Edits to a nanobody against a Streptomyces antibiotic biosynthesis monooxygenase

Target sequence: MKVRDGCAEAFERTWRDAAAMTSDYPGALAQTMLRSPDDPLRYTITADWDSRENLAKYQLSEDRKALSATLDQLRESATKSLLDVVAHIGSSTASTTKGTVGT

Starting nanobody (the binder, numbered sequentially rather than by an antibody scheme): QVQLVETGGGSVQAGDSLTLSCAASERISSFRIMGWYRQVPGKEREPVAALISGGEHINYADSVEGRFTISRDNAKNTMYLRMSSLKPEDTAVYYCAALARGSDGRLRLYWGQGTQVTVSS

Folding the sequences together gives this model.
Amino acid sequence: MKVRDGCAEAFERTWRDAAAMTSDYPGALAQTMLRSPDDPLRYTITADWDSRENLAKYQLSEDRKALSATLDQLRESATKSLLDVVAHIGSSTASTTKGTVGT
Amino acid sequence: QVQLVETGGGSVQAGDSLTLSCAASERISSFRIMGWYRQVPGKEREPVAALISGGEHINYADSVEGRFTISRDNAKNTMYLRMSSLKPEDTAVYYCAALARGSDGRLRLYWGQGTQVTVSS
Repeated sequence: MKVRDGCAEAFERTWRDAAAMTSDYPGALAQTMLRSPDDPLRYTITADWDSRENLAKYQLSEDRKALSATLDQLRESATKSLLDVVAHIGSSTASTTKGTVGT
Repeated sequence: QVQLVETGGGSVQAGDSLTLSCAASERISSFRIMGWYRQVPGKEREPVAALISGGEHINYADSVEGRFTISRDNAKNTMYLRMSSLKPEDTAVYYCAALARGSDGRLRLYWGQGTQVTVSS
């Protein structure tokens, strides 16, 4: 994911506010924002969900769509992928689904 | 529960100006995100202008930048959208929205009922 030049601070703050809303949705387990040490405008976001069903319900919500559209105005590009957790070492053994927005 | 009420919509001609108001039932200075979205029938709501980071940053959709101005008056608990040089493409229902905590303590995105703006050529 590539953030627009001059928008990094606004993007991080807006994402934090949106993520705080997301954390109250059923099935949301964790969200992480990462920034490339080599490119200060390149971010990776991970989101852990307890099931594909709860992720899908969240993705259809009008609130999520509206906040995502606002974030899109602060970035040039994003890609998404859906991943199943195959292994998680040193923590919980629960099965999870991740949504990722990155470059 | 946060309540938002839009006023100021109407029918105007291309090139005209119009100012929308959004009155809030709670202090808008505490809202994390507050702004305007618009919707054309058959399409998703799209962002128009937003006060982000508690009002420290303003963002506009590319299609309205330079023509629309978002502002707020914390003493009146009101947010404004001043729209100038209106085009037929600006015809939509305009909604104000705010990210705020409800009575259950959860952050929610609150919406007004919407106000129609119609721009004739």

All structures and binding outcomes were computed, and none was checked by experiment.

The S53G/H57F mutant was predicted to bind more avidly than the starting design. In CDR2, His57 had rested on target Ala10, and the more hydrophobic Phe57 reached Glu9 too, while Gly53 mostly gave up serine's contact with target Arg13. Broader packing may have helped, though neither edit was tested alone. This became the incumbent.

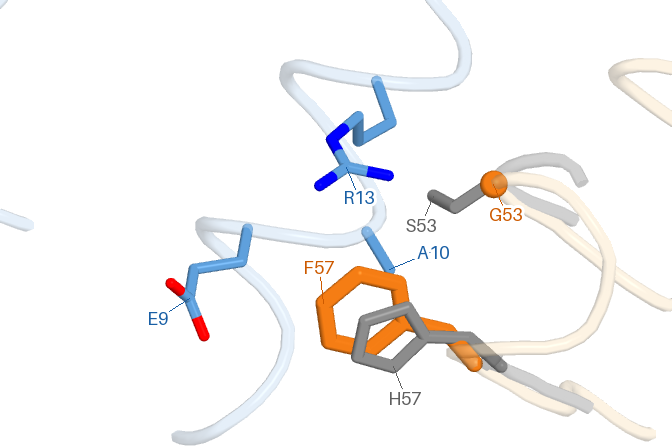
H57F and S53G near target Glu9, Ala10 and Arg13, with old side chains gray, new ones orange and target residues blue. Dashes in these pictures mark polar contacts in a single prediction; the text goes by what most predictions agree on, which may be fewer bonds.

I52Q with E56L gave a far worse predicted binder, with no reliable pose. Both CDR2 residues had met target Arg13, Ile52 by packing and Glu56 through a salt bridge. Making the first polar and the second uncharged may have disrupted this patch.

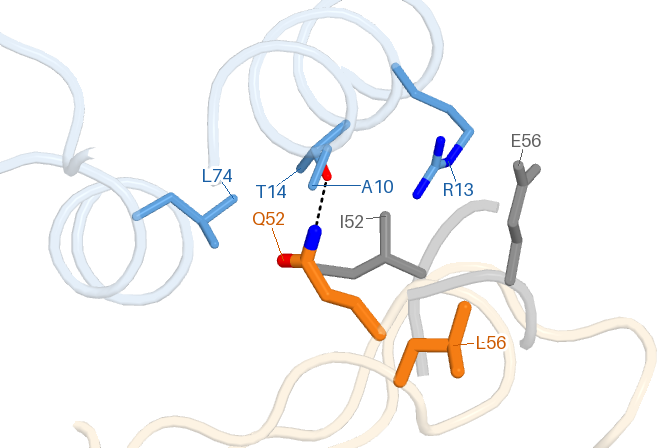
I52Q and E56L beside target Ala10, Arg13, Thr14 and Leu74.

Between the incumbent and the R106Y/L109W mutant, the better predicted binder was the incumbent, by far. In CDR3, Arg106 had lain against target Asp24, and Leu109 against Asp63 and Leu67. The mutant could not be placed confidently, perhaps because one or both rings were too bulky.

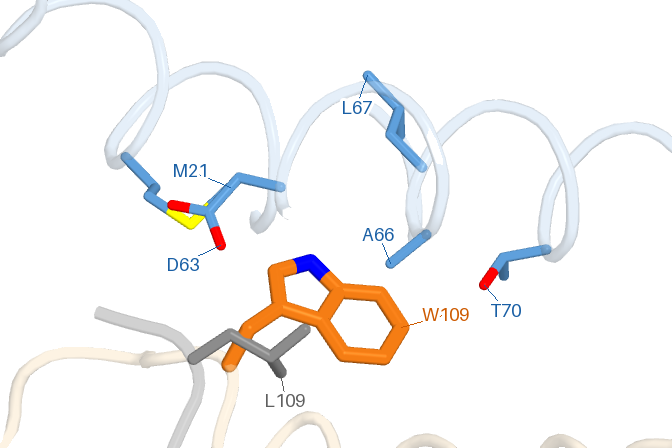
L109W among target Met21, Asp63, Ala66, Leu67 and Thr70.

The L109F mutant was expected to bind more avidly than the incumbent. Phe109 kept leucine's contacts with target Asp63 and Leu67, added Met21 and Ala66, and hydrogen-bonded to Asp63 through its backbone. The ring probably filled this largely nonpolar site more completely. The edit was carried forward.

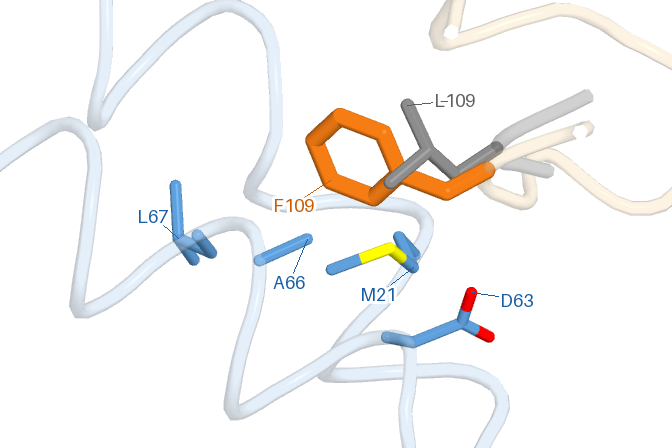
L109F with target Met21, Asp63, Ala66 and Leu67.

R108Y produced a far worse predicted binder. Arg108 in CDR3 had only grazed target Met21 and Asp63, and Tyr108 grazed Met21 alone. Losing a positive charge near Asp63 may have mattered, but such faint contacts did not explain so large a drop.

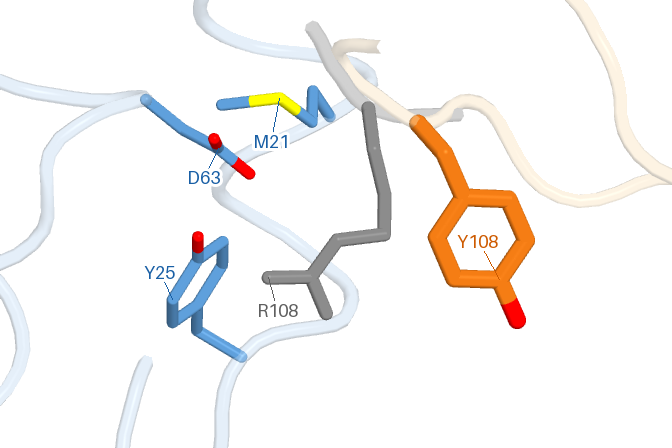
R108Y near target Met21, Tyr25 and Asp63.

Of the incumbent and the L107Y mutant, the incumbent was computed to bind far better. Leu107 in CDR3 had packed against target Met21, and tyrosine touched Ala20 as well. However, binder Tyr37 lost its hydrogen bond to the target Ala66 backbone, and binder Ile52 and Asn59 lost packing, suggesting that the ring shifted the nanobody.

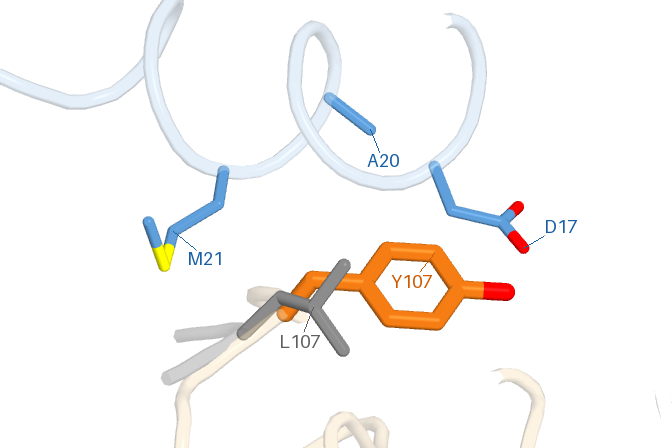
L107Y beside target Asp17, Ala20 and Met21.

The I33T/R106K/F109Y mutant was predicted to bind far less avidly than the incumbent and had no dependable pose. Ile33 in CDR1 had packed against target Thr14 and Asp17, whereas Arg106 had only brushed Asp24 and Tyr25. Placing hydroxyls at the packed positions 33 and 109 was a plausible, unisolated cause.

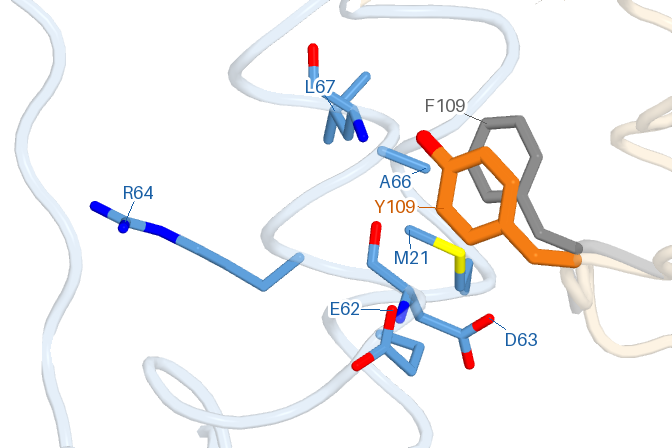
F109Y, superposed on the earlier design's pose, with target Met21, Asp63, Ala66 and Leu67.

F57H, A100V and F109L together made a far worse predicted binder, again without a trustworthy pose. The reversions removed the phenyl rings from target Glu9 and Ala10 and from the Met21 site. Ala100 in CDR3 had made no steady contact, but valine could have disturbed the loop, since the starting design had docked with His57 and Leu109.

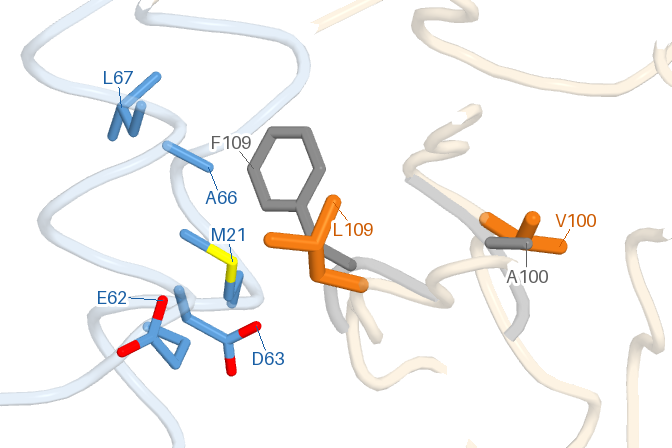
F109L and A100V, overlaid on the earlier design's pose, near target Met21, Asp63, Ala66 and Leu67.

Between the incumbent and the E56D/N59T mutant, the prediction favored the incumbent. Asp56 retained the salt bridge to target Arg13, and Thr59 in CDR2 added target Gln73 to asparagine's contact with Leu74. Binder Ile33 lost its packing on target Thr14 and binder Tyr37 its bond to Ala66, which may have outweighed the gains.

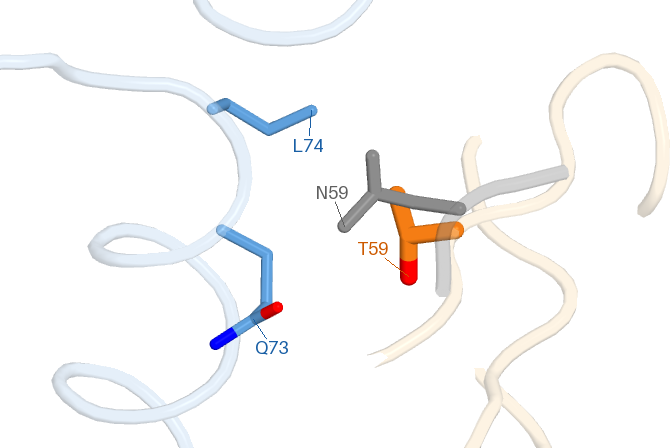
N59T next to target Gln73 and Leu74.

The E56D mutant alone was also expected to bind less avidly than the incumbent, so the preceding decline did not require N59T. The shorter acid kept the bridge to target Arg13 and escaped the like charge of Glu9, while the binder's Gly53 backbone gained a hydrogen bond to Arg13. These seemingly favorable changes left the result unexplained.

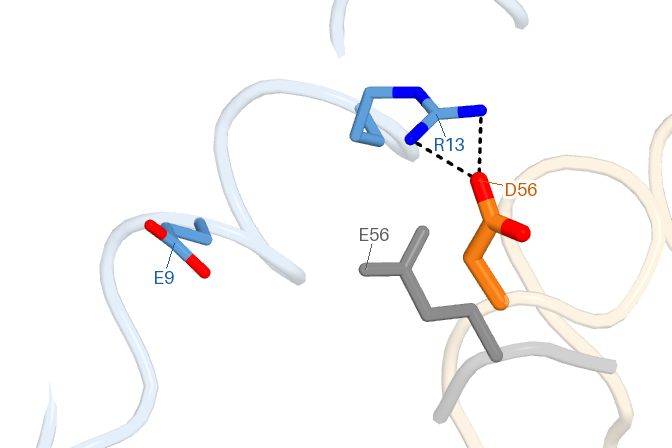
E56D with target Glu9 and Arg13.

R32Y with F57S yielded a far worse predicted binder that could not be docked with confidence. Arg32 in CDR1 had formed a salt bridge with target Asp17, though close to the like-charged Arg13. Tyrosine could not keep that bridge, nor could little Ser57 cover target Glu9 and Ala10, and either loss might have been responsible.

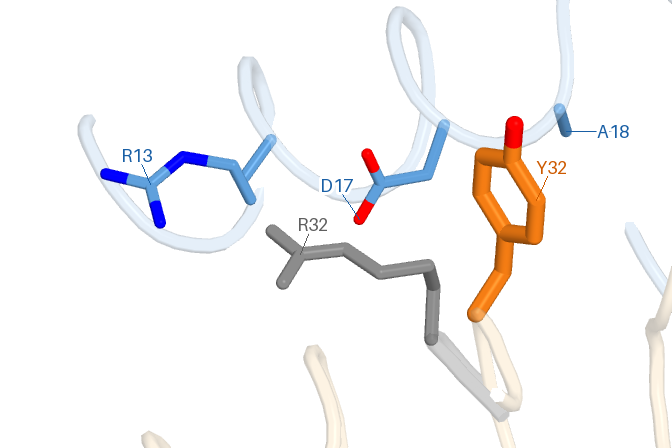
R32Y, laid onto the earlier design's pose, near target Arg13, Asp17 and Ala18.

Of the incumbent and the I52L/G54R/E56R mutant, the better predicted binder was the mutant, which became the incumbent. Position 52 traded packing on target Thr14 for Leu74, a natural hydrophobic partner, while position 54 still made no steady contact. Arg56 faced target Arg13 with like charge instead of a salt bridge, and binder Arg32 lost its bridge to Asp17. Better nonpolar packing or removal of the acid near target Glu9 may have compensated, but no edit could be credited individually.

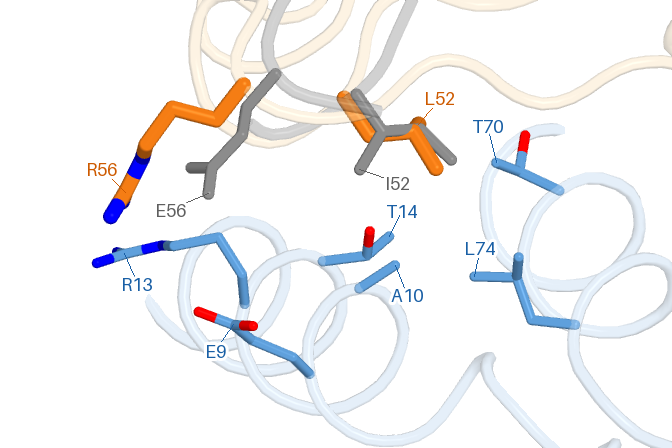
I52L and E56R near target Glu9, Arg13, Thr14 and Leu74.

The G53V/F57Y/F109Y mutant was predicted to bind far less avidly than the incumbent, and its pose was unreliable. Gly53 had skimmed target Arg13 and Asp17, where valine may have lacked room. The added hydroxyls might also have fitted poorly where Phe57 had covered target Glu9, Ala10 and Arg13 and where Phe109 had met Met21 and Leu67.

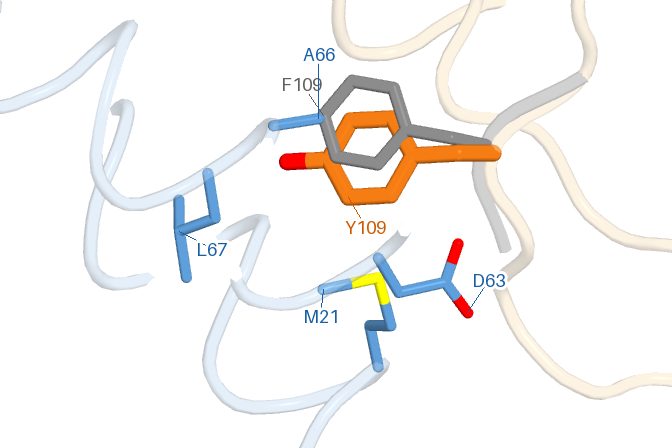
F109Y, superposed on the earlier design's pose, among target Met21, Asp63, Ala66 and Leu67.

L52D with F57R gave a far worse predicted binder and no credible pose. Charges replaced the hydrophobic side chains that had packed against target Leu74 and against Glu9, Ala10 and Arg13. Shedding water from those charges was probably costly.

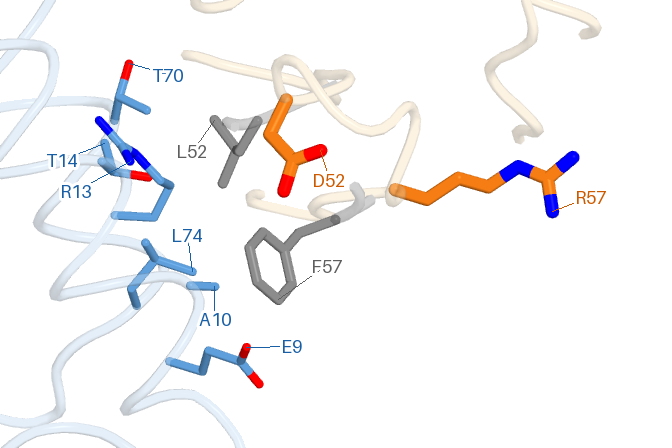
F57R and L52D, overlaid on the earlier design's pose, near target Glu9, Ala10, Arg13 and Leu74.

Between the incumbent and the R32N/I33L/L52Q mutant, the incumbent was by far the better modelled binder. Asn32 kept the contact with target Asp17 and added a hydrogen bond, while position 33 remained marginal. Gln52 merely brushed target Leu74, which binder Asn59 also ceased to pack against. Together with the earlier glutamine and aspartate mutants, this suggested that position 52 preferred a nonpolar residue.

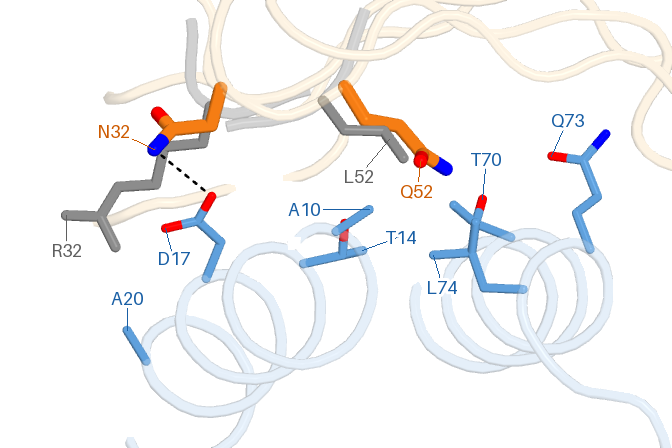
L52Q and R32N near target Thr14, Asp17, Thr70 and Leu74.

The L107Y/F109L mutant was expected to bind less avidly than the incumbent. Tyr107 kept leucine's packing on target Ala20 and Met21 and gained a backbone hydrogen bond to Asp24, and binder Arg32 regained its salt bridge. Leu109, however, lost target Met21, Ala66 and the hydrogen bond to Asp63. The drop was milder than for L107Y alone in an earlier incumbent, perhaps because the smaller residue at 109 left more room.

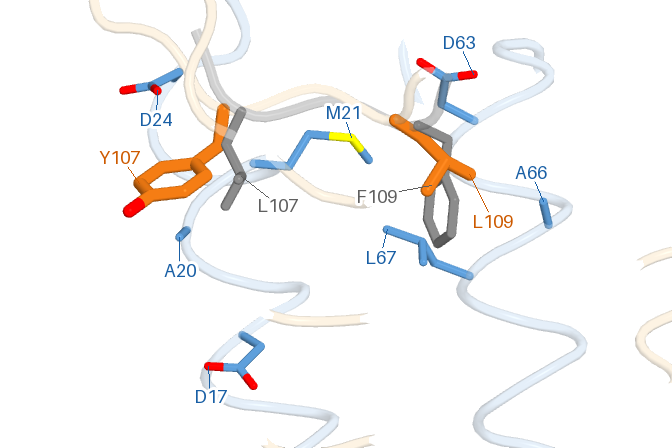
F109L and L107Y with target Ala20, Met21, Asp24, Asp63 and Leu67.

The best design carried I52L, S53G, G54R, E56R, H57F and L109F. It had a confidently modelled interface and was predicted to bind far better than the starting nanobody.

Final sequence: QVQLVETGGGSVQAGDSLTLSCAASERISSFRIMGWYRQVPGKEREPVAALLGRGRFINYADSVEGRFTISRDNAKNTMYLRMSSLKPEDTAVYYCAALARGSDGRLRFYWGQGTQVTVSS

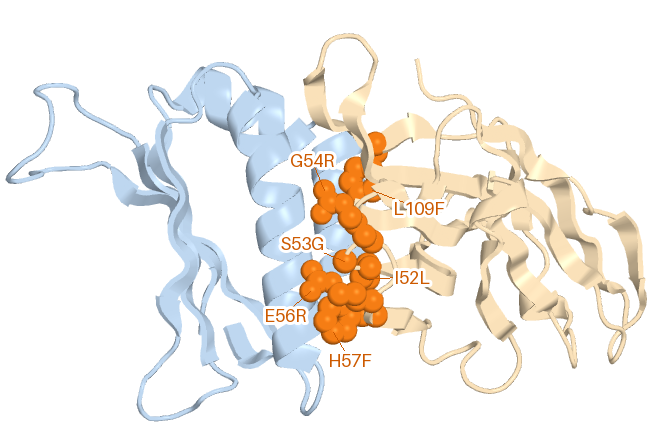
The final complex, with the target pale blue, the binder pale orange and side chains that differ from the start as orange spheres.

Overall, the predictions favored nonpolar packing on the target's helices. The clearest preference was for binder Phe109 against target Met21, Asp63, Ala66 and Leu67, with binder Leu99 and Leu107 also covering Met21. In CDR2, the favored combination put Phe57 over target Glu9, Ala10 and Arg13, Leu52 against Leu74, and glycine at 53. Polar support came from binder Tyr37 hydrogen-bonding to target Thr70, binder Asn59 and the Pro47 backbone to Gln73, and binder Asp62 pairing with Arg4, although only position 59 among these was varied. Salt bridges to target Arg13 and Asp17 appeared dispensable.

The predictions disfavored tyrosine at binder positions 107 and 108 and aspartate at 56. On weaker evidence from combined edits, they also argued against polar or charged residues at 52, replacing Phe57, and tyrosine or tryptophan at 109.